# A nanobody against the ATP synthase epsilon chain

A protein surface that mixes hydrocarbon with charge poses a chemical problem: a binder has to cover the nonpolar parts without leaving charged groups cut off from both water and partners. The site on the ATP synthase epsilon chain of Colwellia maris was such a surface, made of helices beside a strand and loops. Every effect on binding described here came from a computed interface score rather than an experiment, and the structures were computed too.

Target sequence: MALLTVNLNVVSAEESLFSGSIKSLQITGSEGELGIMPGHAPLLTSLKPGMALITKKDGSEEVIYLSGGMLEVQPNNVTVLADIATRAADLDEQAALEAKQRAEENMNANGADVDFAVAAAQLARAVAQLRVIQATSKHN

Starting nanobody: EVQVVESGGGLVQPGGSLRLSCAASGFSFSSRLIAIGWYRQAPGNQHERVAIILSDGSTDYPDSVKGRFTISRDNAKNTGYLQMNSLKSEDTAVYYCATAVLRSGGYSKAYWGQGTQVTVSS

Modelled complex:
């Protein structure tokens, strides 16, 4: 028997961003993009900055930006434990562009104190936010 | 233990091309890589970033090399690359590869190679 939906919870330290039955979840895992469908085999993995694309039971889509976290998949229940999560509509494009520019400047700073790991992580997060904003603008 | 090793440097005439490699071991690009960057430093100058590629494939370059340098990676080989075309004497420097790697707990750490010399001269 193929399941038609699976239960999804997307939770951060600050709030529950989504709870309900879904047809699918597309999400950026540590090993790449993942498509989670009802009945998916058990999985535990970390998340990279990116988006969670939720296809609801009625076919409508919801997009949530995730800065990182953990994904736990069971056949009937999927949980996203997000470090920081923001609905796409709440993202601030100008702030993300400024964050991108600051990360690039920090990465290019003259002198001995380039912290590439910090600057690269900041850049990856800003770029991921911009990609989420662009993806949801196309679907307006 | 994580290691990063550059190769591919050498002597080349102006207008020539070189491809630098950045081979990594001790972690997997496909699971833990955040970014690869290439930096260079010439005698008497401060270091300069010449390329970055993020795990999602996004790239960026400063104006000094834009259009001439191309960063790429091969996740299967755990190796990053810098293709340098239309080389100028001003490109003479030691080139360093840096990788930013996701660690447990969500922290990141950078690993640097020892550098490879590129000399552009007649």
């Amino acid at each position: 028997m193929a399941l038609l939906t699976v239960n999804l919870n997307v939770v951060s330290a600050e709030e529950s961003l989504f709870s309900g039955s879904i047809k699918s979840l597309q999400i950026t895992g540590s090993e790449g993009e993942l498509g989670i469908m009802p009945g998916h085999a058990p999985l535990l993995t970390s998340l990279k900055p990116g988006m969670a694309l939720i296809t609801k039971k009625d076919g409508s889509e919801e997009v949530i930006y995730l800065s990182g976290g953990m994904l736990e998949v069971q056949p009937n229940n999927v949980t996203v434990l997000a470090d920081i999560a923001t609905r796409a509509a709440d993202l601030d494009e100008q702030a993300a562009l400024e964050a991108k520019q600051r990360a690039e400047e920090n990465m290019n700073a003259n002198g001995a104190d380039v912290d590439f790991a910090v600057a690269a992580a900041q850049l990856a997060r800003a770029v991921a936010q911009l990609r989420v904003i662009q993806a949801t603008s196309k679907h307006n | 233990e994580v290691q990063v090793v550059e190769s591919g440097g050498g002597l080349v005439q102006p207008g020539g091309s070189l491809r630098l490699s950045c081979a990594a071991s001790g972690f997997s690009f496909s699971s833990r890589l955040i970014a690869i960057g290439w930096y260079r430093q010439a005698p008497g100058n401060q270091h300069e970033r010449v390329a970055i590629i993020l795990s999602d494939g996004s790239t960026d370059y400063p104006d000094s090399v834009k259009g001439r340098f191309t960063i790429s990676r091969d996740n299967a080989k755990n190796t990053g690359y810098l293709q340098m075309n239309s080389l100028k004497s001003e490109d003479t420097a030691v080139y360093y590869c840096a990788t930013a790697v996701l660690r447990s707990g969500g922290y990141s750490k950078a690993y640097w190679g020892q550098g490879t010399q590129v000399t552009v001269s007649s």

Residues were numbered sequentially along each chain, not by an antibody convention. The starting nanobody, which had no reliable placement on the target, served as the first working design.

## CDR1 and CDR3

The first candidate combined L33I and I34L in CDR1 with R103E in CDR3, and predicted affinity fell. It reshaped aliphatic side chains and reversed a charge, but neither design docked convincingly, so contacts could not explain the decline.

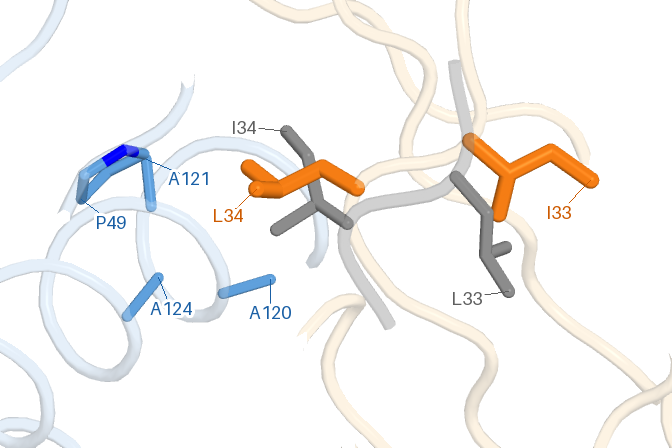
Replacements I34L and L33I near target Pro49, Ala120, Ala121 and Ala124, with old side chains in gray, new ones in orange and target residues in blue. Each close-up shows one of several predicted models, with close polar atoms joined by dashes; the text counts only contacts that most of the models share.

S30G and I34L in CDR1, together with S108T in CDR3, left predicted affinity about the same. The binding mode remained uncertain after these modest changes, and they were not kept.

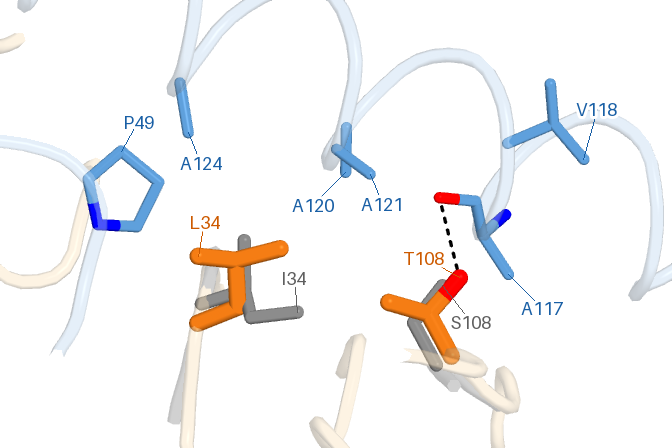
I34L and S108T with target Pro49, Ala117, Val118, Ala120, Ala121 and Ala124.

S108W alone was inferior by the score. A large indole replaced a small hydroxyl side chain in CDR3, again without a trustworthy complex to interpret. The starting sequence remained the working design.

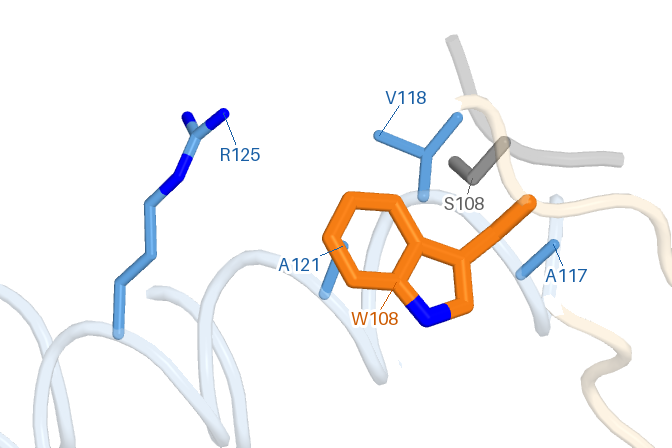
S108W with target Ala117, Val118, Ala121 and Arg125.

## CDR2 and the helical face

With S58Y in CDR2, predicted affinity rose sharply. Ser58 had no contacts that could be assigned, whereas Tyr58 lay against target Lys100, Leu123 and Val127 and hydrogen-bonded to target Glu104. Tyrosine probably suited this boundary because its ring could cover hydrocarbon while its hydroxyl met a carboxylate. The candidate became the working design.

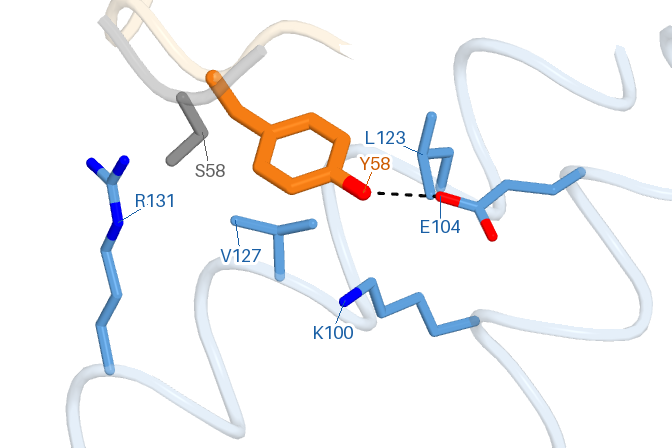
S58Y with target Lys100, Glu104, Leu123, Val127 and Arg131.

The CDR2 replacement I52L made no appreciable difference to the prediction. Both isomers rested on target Met107 and Phe116, suggesting that this patch accepted either branching pattern. Elsewhere, binder Ser31 gained hydrogen bonds to target Glu31 and Lys48, while contacts with target Ala117 and Ala124 were lost. Ile52 stayed.

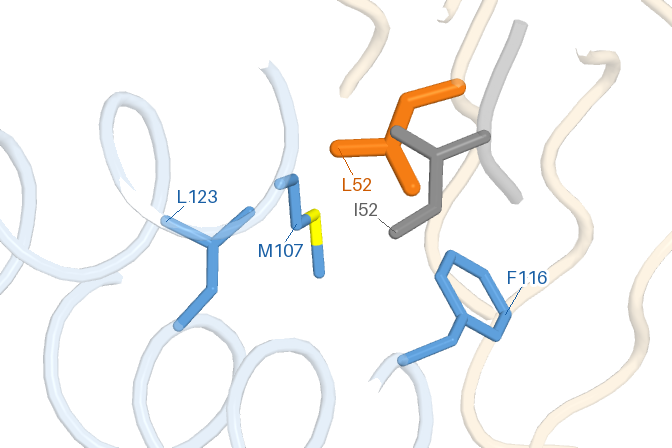
I52L with target Met107, Phe116 and Leu123.

## The loops across the strand and helices

A candidate carrying R32S in CDR1 and R103S and S108W in CDR3 came out ahead in the prediction. Neither arginine had held a steady contact; Ser32 made none either, and Ser103 only grazed target Ser46. Position 108 traded a hydrogen bond to the backbone of target Ala117 for packing against target Pro49 and Ala121. Binder Ile34 shifted from target Ala120 to Lys48, and binder Ala35 and Tyr39 picked up target Phe116 and Val114, respectively.

Added nonpolar contact may have helped, but no single replacement could take the credit, especially as S108W alone had set back the starting sequence. All three entered the working design.

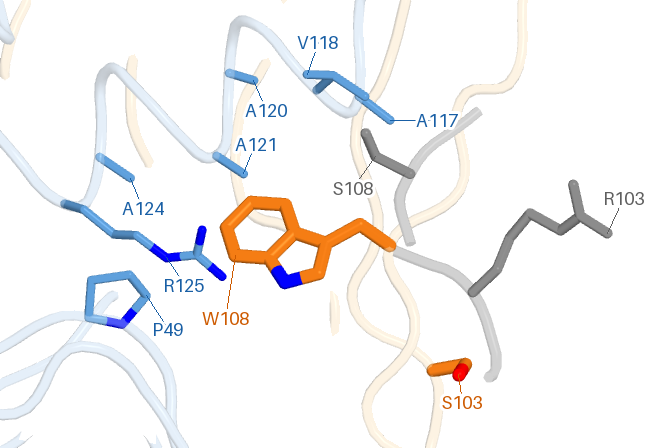
S108W and R103S with target residues including Pro49, Ala117 and Ala121.

L33E and A35L in CDR1, with D56W in CDR2, were predicted to destabilize the complex severely. In the working design, Leu33 bonded through its backbone to target Lys48, Ala35 touched target Phe116, and Asp56 formed a salt bridge with target Arg131. The candidate could no longer be placed reliably and was dropped. Crowding or the lost charge pair could have been responsible, but their effects were not separable.

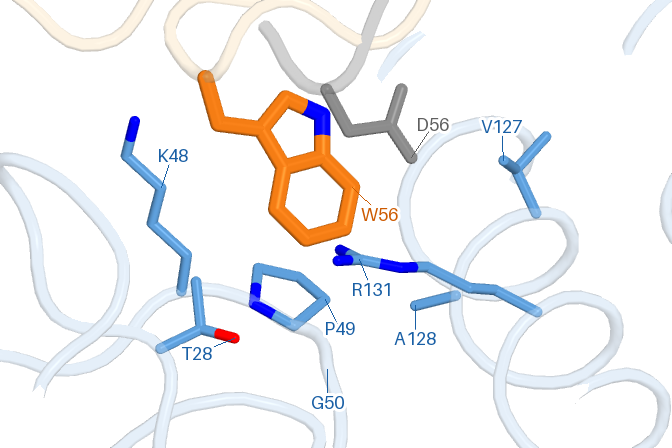
D56W with target residues including Lys48, Pro49, Val127 and Arg131.

On reverting position 58 with Y58S, predicted affinity decreased. Serine found a hydrogen bond to target Arg131 but gave up the one to Glu104, along with the packing on Leu123 and Val127. New hydrogen bonds elsewhere apparently did not compensate, which supported the value of the tyrosine ring. Tyr58 was retained.

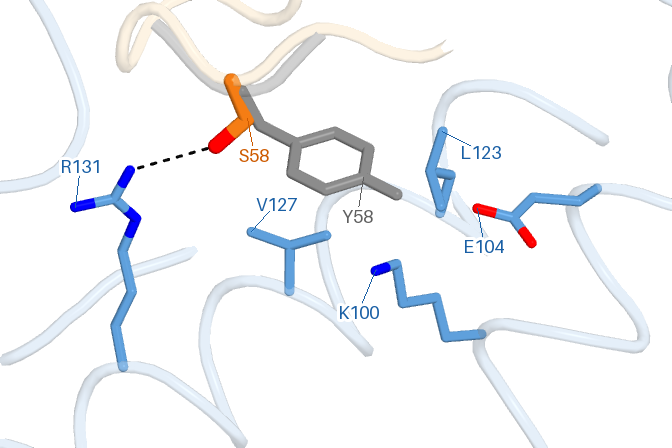
Y58S with target Lys100, Glu104, Leu123, Val127 and Arg131.

## The base of CDR3 and the polar rim

A98V, at the base of CDR3, came out about level with the working design. Valine met target Phe116 just as alanine had, while binder Trp112 lost its contact with that ring and packing appeared at target Glu31 and Glu104. The extra bulk seemed only to redistribute contact, and Ala98 stayed.

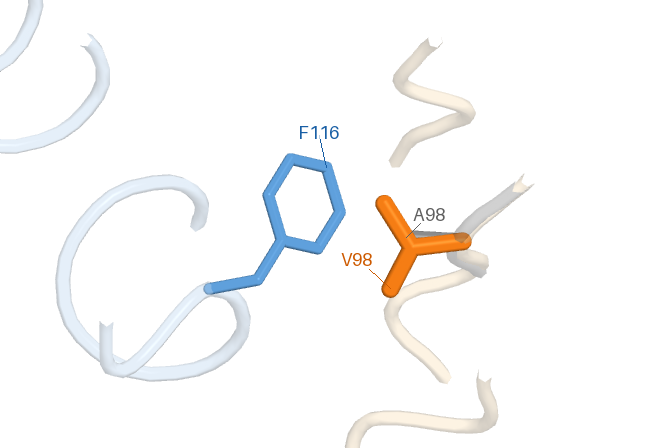
A98V with target Phe116.

Predicted affinity fell steeply when D60K in CDR2 was combined with L102Y and K109V in CDR3. Lys60 removed a like-charge pairing with target Glu104 and packed against it, which looked favorable in isolation. However, Tyr102 kept only target Ser46, where leucine had also reached Lys48. Val109, like the lysine before it, scarcely met target Ala117.

Despite some new packing elsewhere, binder Leu33 lost its backbone hydrogen bond to target Lys48, and binder Tyr39 lost its bond to the backbone of target Met107. A looser hold around Lys48 was one plausible cause, though no replacement was isolated. None was kept.

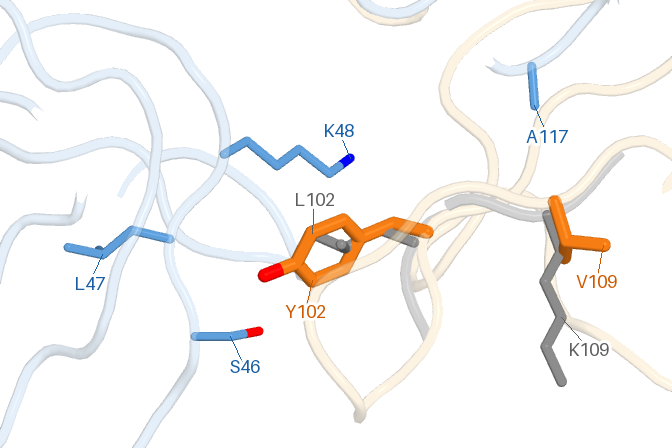
L102Y and K109V with target Ser46, Leu47, Lys48 and Ala117.

D60N by itself left predicted affinity essentially unchanged. The neutral amide removed the like charge beside target Glu104 but hardly engaged it. The CDR1 backbone gained hydrogen bonds to target Lys48, while some packing on target Asn110, Val114 and Phe116 disappeared. Any relief of repulsion was apparently small or offset, and Asp60 remained.

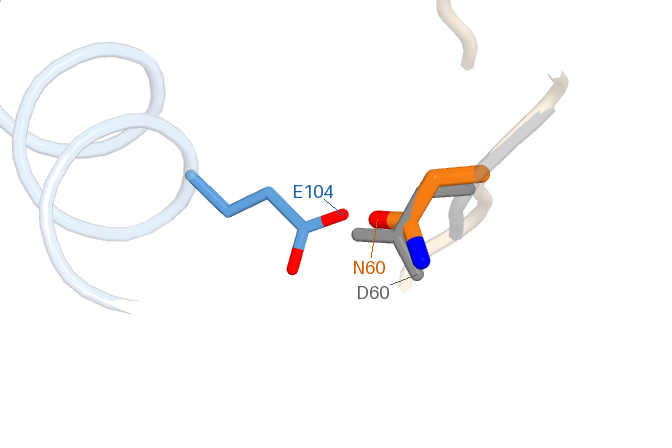
D60N with target Glu104.

The CDR3 replacement G106D was neither superior nor inferior by the score. Glycine had just brushed target Ser46, whereas aspartate sat near the similarly charged target Asp83. Solvent exposure might have softened that repulsion, but the contacts did not settle the matter. The working design kept Gly106.

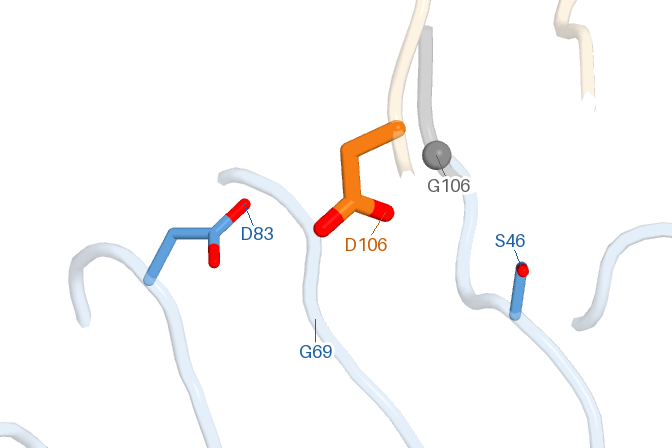
G106D with target Ser46, Gly69 and Asp83.

## Along the alanine-rich helix

A110V in CDR3 came out far behind in the prediction. Ala110 had nestled against target Phe116 and Ala117, and with valine the nanobody had no dependable docking position. A methyl group probably fitted where a beta-branched side chain could not, so alanine stayed.

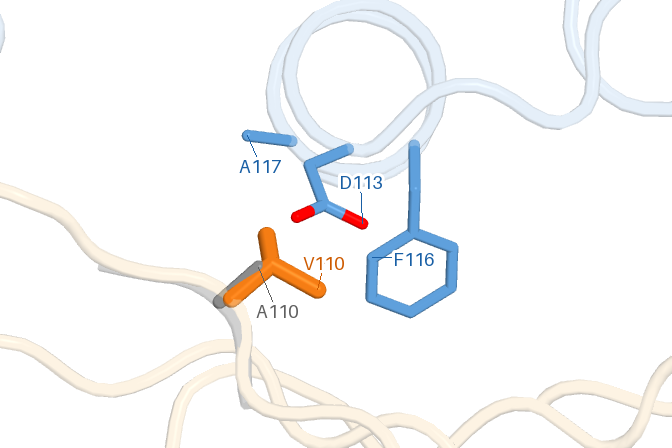
A110V, with the old binder laid onto the new pose, beside target Asp113, Phe116 and Ala117.

Predicted affinity increased with W108V in CDR3. Tryptophan had spanned target Pro49 and Ala121; valine sat on Ala117 and Ala121, a helical turn apart. Binder Ser30 also gained a backbone hydrogen bond to target Lys48, although binder Ala35 left target Phe116. A compact nonpolar group may have matched the low relief of these alanines better than an indole. Val108 joined the working design.

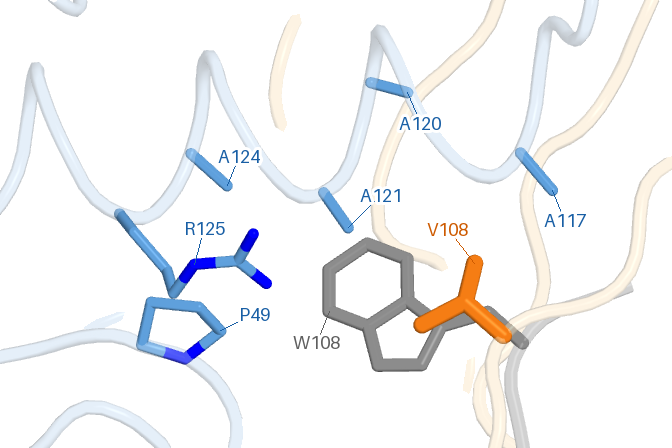
W108V with target residues including Pro49, Ala117 and Ala121.

D56Y in CDR2 was predicted to destabilize the complex. Tyrosine kept the packing on target Gly29 and Arg131, added Val127 and Ala128, and hydrogen-bonded to the backbone of Ala124 and Ala128. Yet the salt bridge to Arg131 vanished, as did the contacts of binder Ser30 with target Lys48 and binder Tyr58 with target Leu123. These losses seemed to outweigh the broader footprint, and Asp56 was retained.

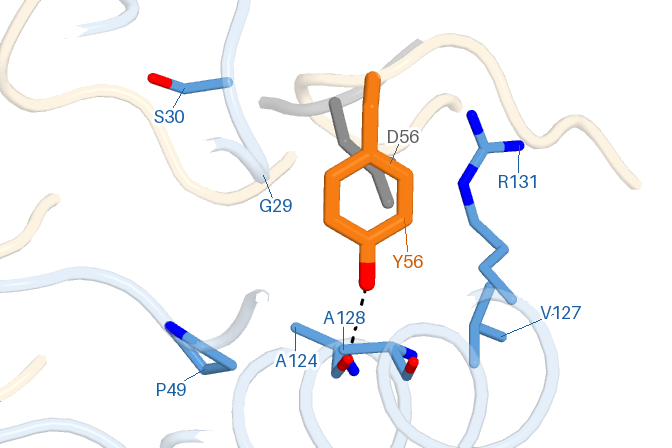
D56Y with target residues including Gly29, Ala124, Val127, Ala128 and Arg131.

## The whole interface

The best design carried R32S, S58Y, R103S and S108V. Its predicted affinity was far above that of the start, although confidence in the modelled interface was only moderate.

Final sequence: EVQVVESGGGLVQPGGSLRLSCAASGFSFSSSLIAIGWYRQAPGNQHERVAIILSDGYTDYPDSVKGRFTISRDNAKNTGYLQMNSLKSEDTAVYYCATAVLSSGGYVKAYWGQGTQVTVSS

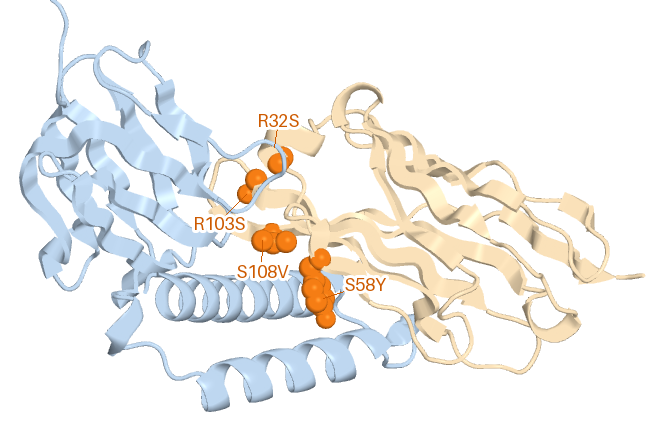
The final complex, with the target in pale blue, the binder in pale orange and side chains that differ from the start as orange spheres.

The predictions favored tyrosine at binder position 58, covering target Leu123 and Val127 while bonding to Glu104, and aspartate at binder position 56, paired with target Arg131. Against the target's helical alanines they preferred compact nonpolar side chains: valine at binder position 108 and alanine at 110.

Target Phe116 was surrounded by binder Tyr39, Ile52, Ala98, Ala100, Ala110 and Trp112, while target Lys48 was held by the CDR1 backbone and binder Ile34 and Leu102. These contacts looked worth preserving, though most were not tested singly. Conservative replacements at binder positions 52, 60 and 98 brought no predicted gain.

The predictions disfavored removing the ring at 58, enlarging Ala110 to valine, and trading the salt bridge at 56 for aromatic bulk, even when that bulk touched more of the target.